Side-chain swaps in a minibinder against a PemK-like protein

The target is a PemK-like protein from Cyanophyceae, or possibly one domain of it: MKVKQREIILINFPFSDLTGTKVRPALVISNDNYNQTNLDAVVLAITSNLSLNPYKIIIESQDLQRGSLPVQSAIRVDKPFSILQSKVLKIQAKVTPEILQEVKLIIQELLG

The starting design is a 76-residue minibinder: DLSPAFIKHLIKQLKKNLLAIAEGVKNGEIKDPEKYQKMMKENLAFFKAMKKFFTEEQQEQYEKARKKAAEILKNQ

In silico complex, binder last:
């Protein structure tokens, strides 16, 4: 399955427990052309820890174009990583284009 | 110096954080009064630390969000 930009996906992380089951949400930020032509996608971690951080975006219901999240969550713009698209278990939701613009702004601030 | 756009982001997240705390209490995700009182205090402390970067309008927006969160919490 090929992911698309702005999708919130559930991914299988490398071994954080002995069962081998670790499911984490992440936001796809790599563009659709990149995702179509590569085995990887570039994503941002999503956390249920809502402590204040200048580089988080708290997700509200209006920030989702479709789908939902089971708990209140935030995008960690300061936590990018690459994943193999084969590790994607499910497409859980999709954020609005406005959230993507916010991500771009925060990345620029992070880079200086 | 922080960009005006990043300052707008910061005040937006402060407001979202207040509402998330209030909604978390309302929906049972946050049950401990000491926990949500601490979260509210940390939010206010962050606002005060950054206050000099916020316009008067942004400060008013924050105050409105704080009153709304307090209103939600009272109805619990």
């Amino acid at each position: 399955m090929k992911v698309k930009q702005r999708e919130i996906i559930l991914i299988n992380f490398p071994f954080s427990d002995l069962t081998g089951t670790k499911v984490r949400p992440a936001l796809v930020i790599s563009n659709d052309n990149y995702n179509q032509t590569n085995l990887d996608a570039v994503v941002l971690a999503i956390t249920s820890n809502l402590s204040l951080n200048p580089y988080k975006i708290i997700i509200e219901s209006q920030d989702l174009q479709r789908g939902s999240l089971p708990v209140q969550s935030a995008i960690r713009v300061d936590k990018p990583f690459s994943i193999l698209q084969s590790k994607v278990l499910k497409i859980q939701a999709k954020v609005t284009p406005e959230i993507l613009q916010e991500v771009k702004l925060i990345i620029q601030e992070l880079l200086g | 110096d922080l960009s005006p756009a990043f300052i707008k982001h910061l005040i937006k997240q402060l407001k979202k954080n207040l509402l998330a705390i209030a909604e978390g209490v309302k929906n049972g995700e946050i049950k401990d009064p000491e926990k949500y009182q601490k979260m509210m205090k940390e939010n206010l402390a962050f606002f005060k630390a950054m206050k000099k970067f916020f316009t008067e309008e942004q400060q008013e927006q924050y105050e409105k969000a704080r009153k709304k969160a307090a209103e939600i919490l009272k109805n619990q």

The site spans the target's Leu50 to Tyr55 loop, the strand from Lys56 to Ile58, acidic Glu60 and Asp63, a loop bearing Val71 and Gln72, and a helix face from Glu102 to Glu109. The binder lays its first helix across this surface, with support from a loop and its second helix. All structures and binding changes here come from computation, not experiment. Each mutant is built on and compared with the incumbent, the best design so far.

What is the expected effect of Ala5Ile/Asn43Asp on binding? It is expected to diminish binding greatly, so the starting design stays. Binder Ile5 meets target Leu105 just as alanine does, while Asp43, on the second helix, nearly loses target Leu52. Hydrogen bonds from binder His9, Gln13 and Asn17 also disappear. A charge beside nonpolar Leu52 may be unwelcome, though neither swap is tested alone.

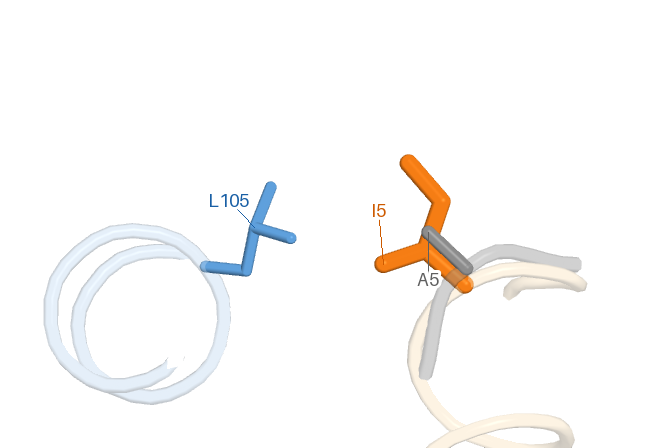
Ala5Ile is shown beside target Leu105, with the old side chain gray, the new one orange and the target blue. These views use one predicted model apiece and draw its polar contacts as dashes; the description keeps to bonds found in a majority of the models.

Does Lys16Thr/Asn43Leu leave binding unchanged? No, predicted binding goes down sharply. Binder Lys16, on the first helix, forms a salt bridge with target Asp63 and a hydrogen bond to the Ile58 backbone. Short, neutral threonine makes neither. Binder Leu43 still touches target Leu52, but binder Leu14 and Asn17 no longer do.

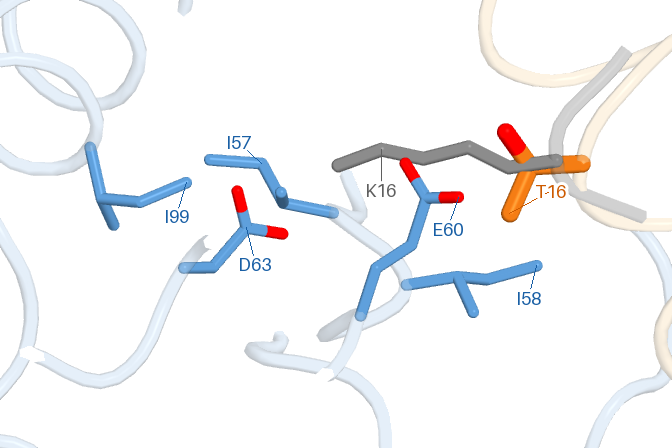
Lys16Thr is shown with target Ile58, Glu60 and Asp63.

Is Gln13Tyr/Asn17Gln likely to make the binder stickier? Yes, it is predicted to be stickier, and this mutant becomes the incumbent. In the first helix, position 13 gives up hydrogen bonds to target Ile58 and Glu102, but tyrosine lies against Leu52, Asn53, Pro54, Lys56 and Ile58 and bonds to the Asn53 backbone. Binder Gln17 keeps the hydrogen bond to the target's Leu50 backbone and also reaches Ile58. The broader packing plausibly outweighs the lost bonds, though the credit belongs to the pair.

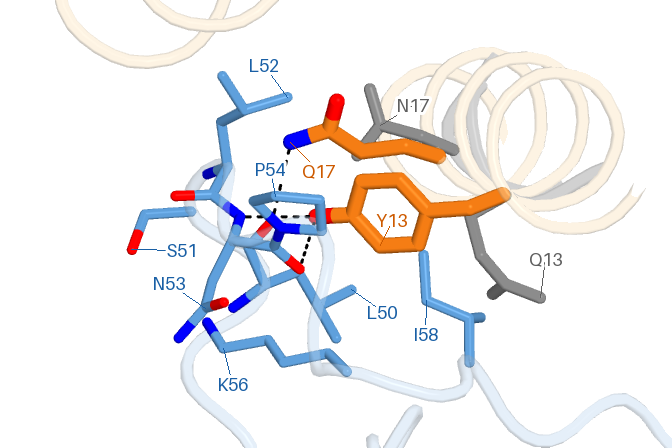
Gln13Tyr/Asn17Gln is shown with target Leu50, Leu52, Asn53, Pro54, Lys56 and Ile58.

Does Phe6Asn/Tyr13Gln improve affinity for the target? No, predicted affinity drops steeply. Binder Phe6, early in the first helix, rests on target Tyr55, Leu105 and Glu109, whereas asparagine reaches only Glu109. Binder Gln13 replaces tyrosine's wide footprint with a hydrogen bond to the target's Ile58 backbone. Removing both rings probably leaves much less surface buried.

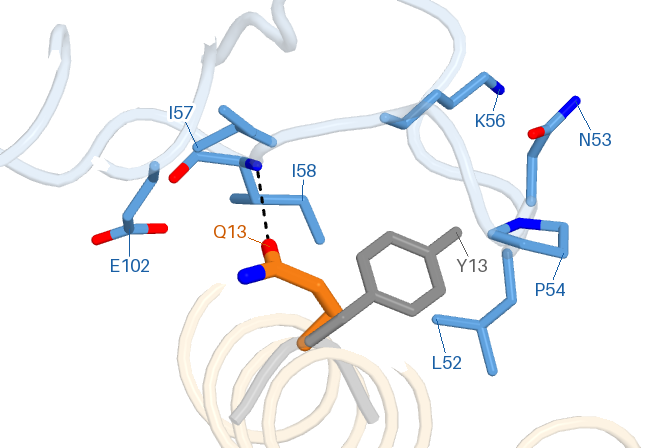
Tyr13Gln appears with target Leu52, Asn53, Ile58 and Glu102.

Does Phe6Glu/Tyr13Gln strengthen or weaken the complex? It is predicted to weaken it severely. The mutant cannot be placed reliably on the target, so its contacts are unknown. The same two rings are gone, and a glutamate at binder position 6 might also repel target Glu109.

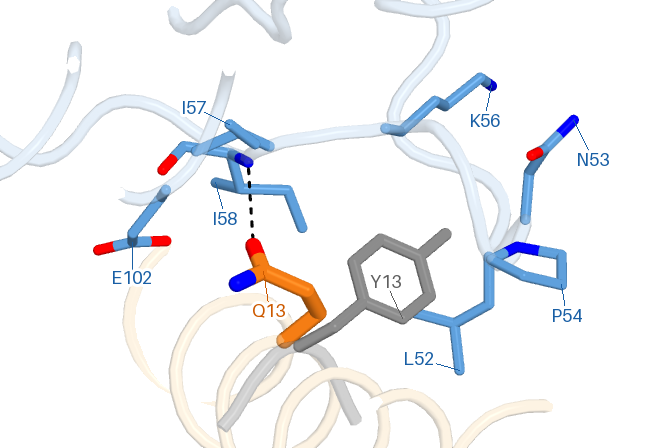
Tyr13Gln is drawn with target Leu52, Pro54, Lys56 and Ile58.

What should Leu2Phe/Phe6Leu do to binding? It is expected to diminish it. Binder Leu2, in the opening loop, only grazes target Glu109, and phenylalanine there finds no lasting partner. Binder Leu6 keeps target Glu109 but loses Tyr55 and Leu105, which suggests that being nonpolar is not enough at position 6 without the ring's size and shape.

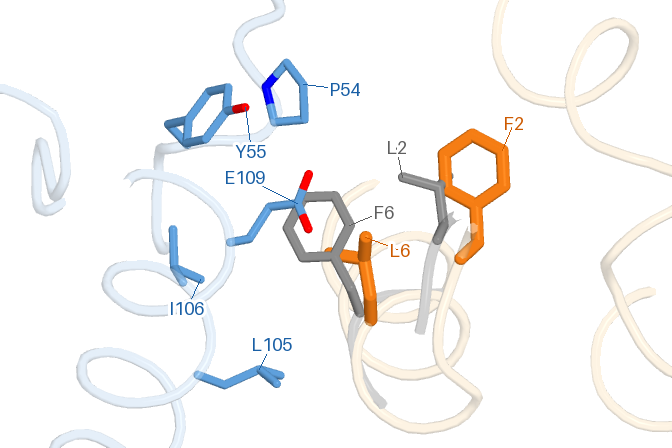
Leu2Phe/Phe6Leu is shown with target Tyr55, Leu105 and Glu109.

Is binding the same after Tyr13Gln/Gln17Asp/Glu42Asp/Phe46Tyr? No, computed binding falls a long way, and no trustworthy bound arrangement emerges. In the incumbent, binder Tyr13, Gln17 and Phe46 all press on target Leu52, while binder Glu42 brushes it. Making that cluster more polar may spoil the fit, but the four swaps cannot be separated.

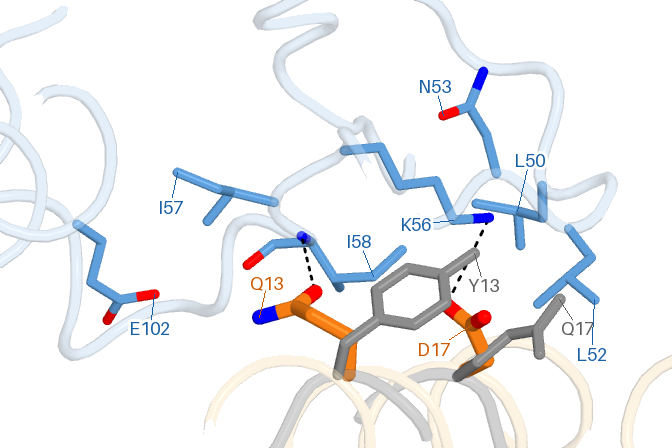
Tyr13Gln and Gln17Asp appear with target Leu50, Leu52 and Ile58.

Is Leu10Met/Lys16Asp likely to give a stickier binder? No, a far less sticky one is expected. Binder position 10 hardly reaches target Pro54 with either side chain. Binder Asp16 loses lysine's salt bridge to target Asp63 and its hydrogen bond to the Ile58 backbone, and it puts a negative charge near Glu60. Repulsion from this acidic patch is a reasonable explanation.

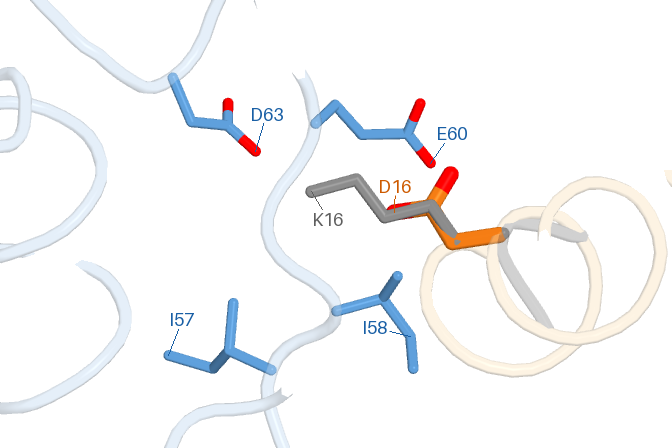
Lys16Asp is shown with target Ile57, Ile58, Glu60 and Asp63.

Does affinity improve with Phe6His/Ala20Glu? No, modelled affinity drops heavily, and the binder's placement is too uncertain for contacts to explain why. Histidine would offer a smaller, more polar ring to target Tyr55 and Leu105. Glutamate adds bulk and charge at binder position 20, whose backbone bonds to target Gln72 in the incumbent. Either could be costly.

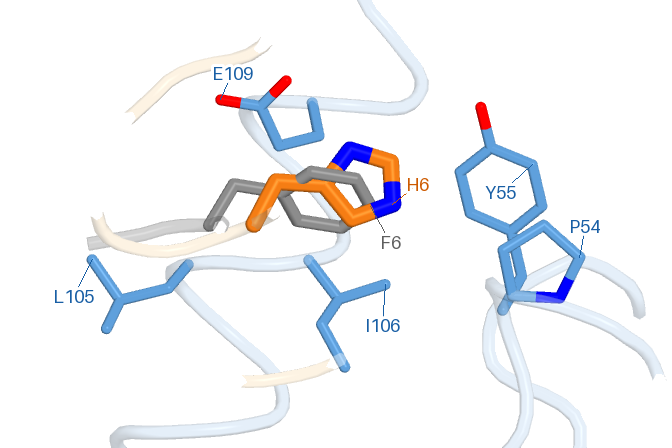
Phe6His is drawn with target Tyr55, Leu105 and Glu109.

Does Lys15Ala/Lys41Arg make the complex stronger or weaker? Stronger, by prediction, and both swaps pass into the incumbent. Neither position, on the first and second helices respectively, holds a steady contact with the target before or after. Elsewhere, binder Leu10 settles on target Pro54 and binder Ile21 on target Leu50, while some contact with target Gln72 is lost. The effect seems indirect, and the contacts do not reveal its cause.

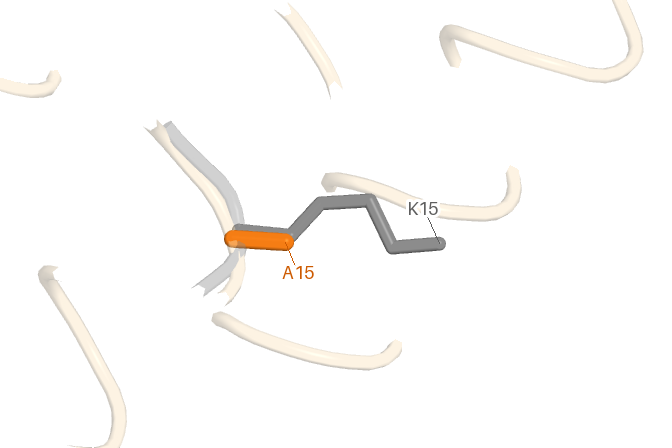
Lys15Ala is shown with no target residue near enough to draw.

How is Leu2Lys/Ser3His/Ala5Leu/Lys16Asn expected to affect binding? It is expected to diminish it greatly. Binder Lys2 gains a salt bridge to target Glu109, His3 loses serine's faint touch on that residue, and Leu5 stays on target Leu105. Binder Asn16 hydrogen-bonds to target Glu60 but forfeits the links to Asp63 and the Ile58 backbone. The new salt bridge near the chain's end apparently cannot make up for the losses.

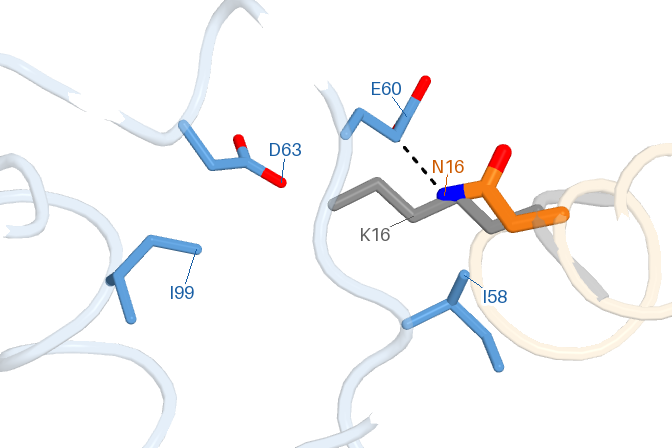
Lys16Asn appears with target Ile58, Glu60 and Asp63.

Does Tyr13Gln/Gln17Leu leave binding as it is? No, predicted binding goes far down. Binder Gln13 recovers its original hydrogen bonds to target Ile58 and Glu102 but abandons the loop around Asn53. Binder Leu17 lies against target Leu50 and Leu52, yet its side chain cannot hydrogen-bond to the Leu50 backbone. Both swaps may loosen the hold on that loop.

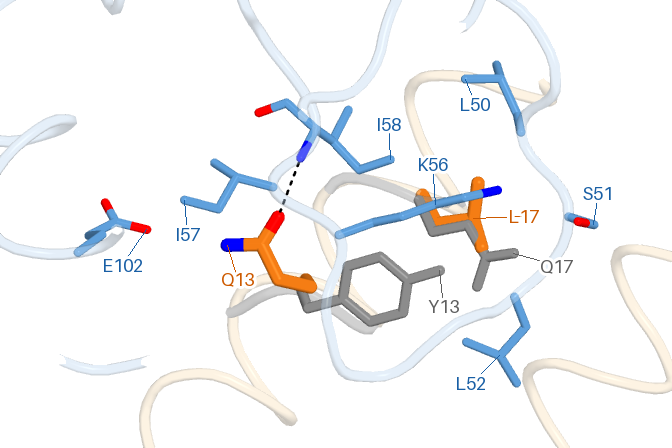
Tyr13Gln/Gln17Leu is shown with target Leu50, Leu52, Ile58 and Glu102.

Is the binder likely to be stickier with Ala20Leu/Met39Phe? No, it is modelled as much less sticky. Binder Leu20 presses on target Leu50, Ile58 and Gln72, which alanine only skims, while Phe39 on the second helix keeps target Ser51 but loses Leu50. Binder Lys16, though unchanged, loses its bonds to target Asp63 and Ile58. Added bulk one helical turn away may displace it.

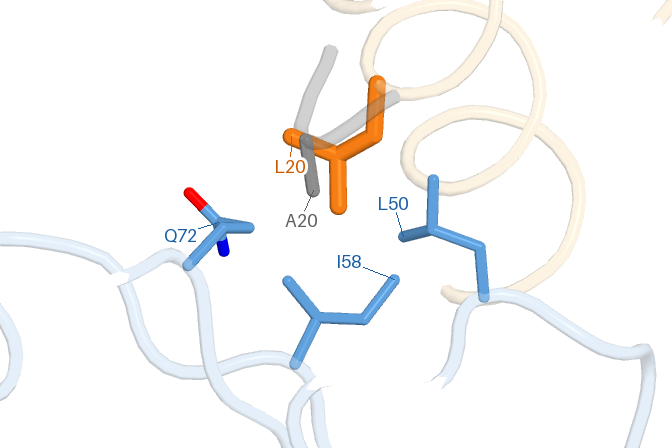
Ala20Leu is drawn with target Leu50, Ile58 and Gln72.

Does Tyr13Gln/Glu29Ser raise affinity? No, computed affinity drops sharply. Binder Gln13 again trades the ring's broad packing for contact with target Ile57 and hydrogen bonds to Ile58 and Glu102. In the binder's loop, Glu29 leans on target Val71 and bonds to the Gln72 backbone, whereas serine scarcely reaches Gln72. Both losses may contribute.

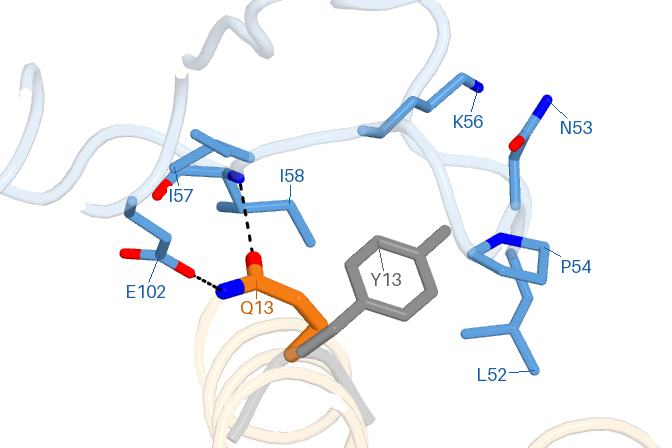
Tyr13Gln is shown with target Asn53, Ile57, Ile58 and Glu102.

Does Leu10Asp/Ile21Tyr strengthen or weaken the complex? It is predicted to weaken it greatly, leaving no dependable picture of the contacts. In the incumbent's first helix, Leu10 covers target Pro54 and Ile21 meets target Leu50. Aspartate would set a charge against the nonpolar proline, and tyrosine might crowd Leu50, but both reasons are conjecture.

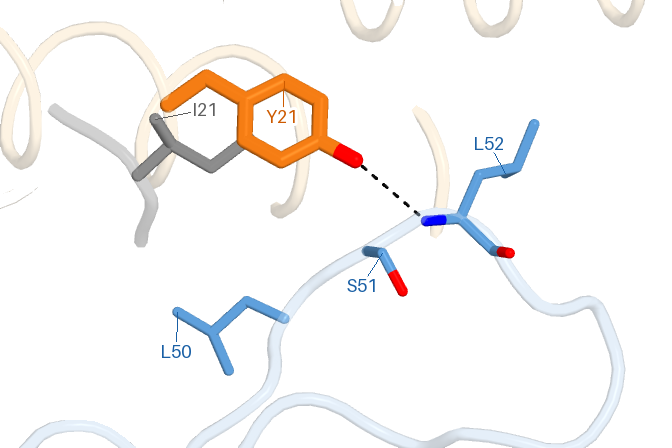
Ile21Tyr is drawn with target Leu50, Ser51 and Leu52.

What effect on binding is expected from Ile11Ala/Lys16Arg/Gly24Ala/Tyr36Trp? It is expected to enhance binding, and this mutant becomes the incumbent. Binder Arg16 keeps lysine's contacts and forms salt bridges with both target Glu60 and Asp63, as suits its broad, positively charged tip. Binder Ala24 rests on target Gln72, which glycine hardly meets. Binder positions 11 and 36 have no stable target contact either way. Arginine is an appealing explanation, but no mutant isolates it.

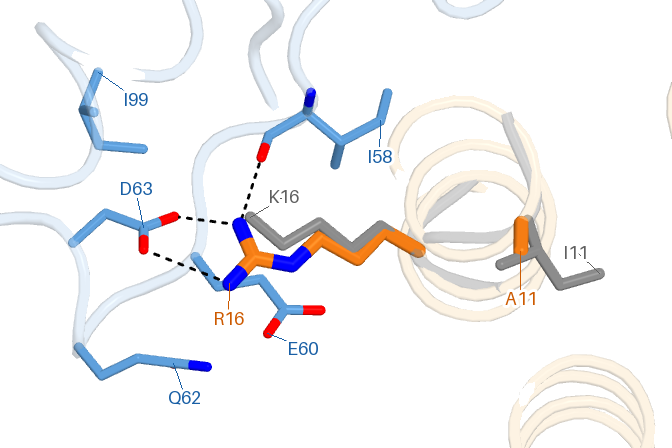
Lys16Arg and Ile11Ala appear with target Ile58, Glu60, Gln62 and Asp63.

Does Tyr13Asn/Gln17Thr/Arg41Lys/Lys64Glu leave binding unchanged? No, predicted binding goes down, and the incumbent stays. Binder Asn13 keeps the hydrogen bond to the target's Asn53 backbone but loses the ring's packing. Binder Thr17 retains target Ile58 while losing Leu52 and the Leu50 backbone. Binder positions 41 and 64, on the second and third helices, make no lasting target contact, so the shorter side chains at 13 and 17 are the likelier cause.

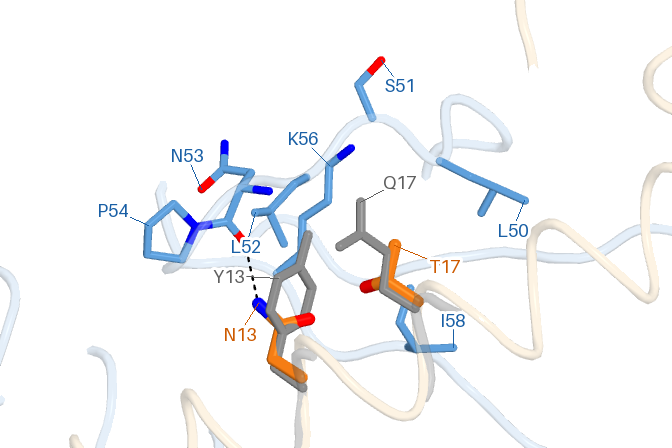
Tyr13Asn and Gln17Thr are shown with target Leu50, Leu52, Asn53 and Ile58.

The best design overall carries Ile11Ala/Gln13Tyr/Lys15Ala/Lys16Arg/Asn17Gln/Gly24Ala/Tyr36Trp/Lys41Arg. It is predicted to bind far better than the start, with a confidently modelled interface: DLSPAFIKHLAKYLARQLLAIAEAVKNGEIKDPEKWQKMMRENLAFFKAMKKFFTEEQQEQYEKARKKAAEILKNQ

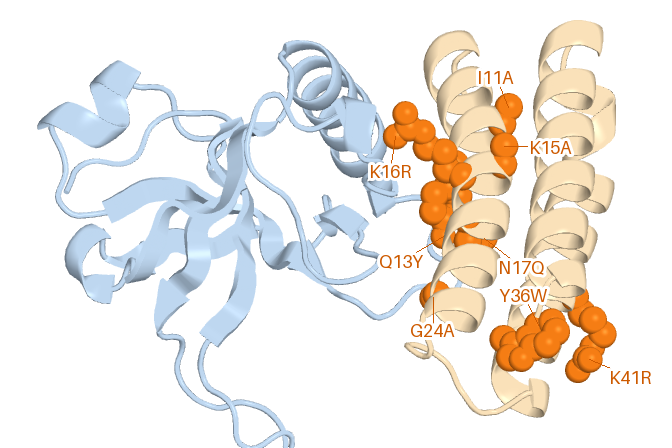
The whole final complex is shown with the target pale blue, the binder pale orange and the side chains that differ from the start as orange spheres.

For this target, the predictions favor a binder whose first helix carries the interface through positions 6, 13, 16 and 17, although every swap is judged in company with others. They favor phenylalanine at 6 against target Tyr55 and Glu109, and tyrosine at 13 spread over target Leu52, Asn53, Lys56 and Ile58. Position 16 suits a long, positive side chain facing target Glu60 and Asp63, and position 17 suits glutamine, which both packs and bonds to the target's Leu50 backbone. Binder Leu10, Met39 and Phe46 lend nonpolar support along the target's Leu50 loop, while binder Ala24 and Glu29 meet target Gln72. The predictions argue against removing the rings at 6 and 13, putting a short neutral or acidic residue at 16, enlarging the alanine at 20, or bringing negative charge up to target Leu52 and Pro54.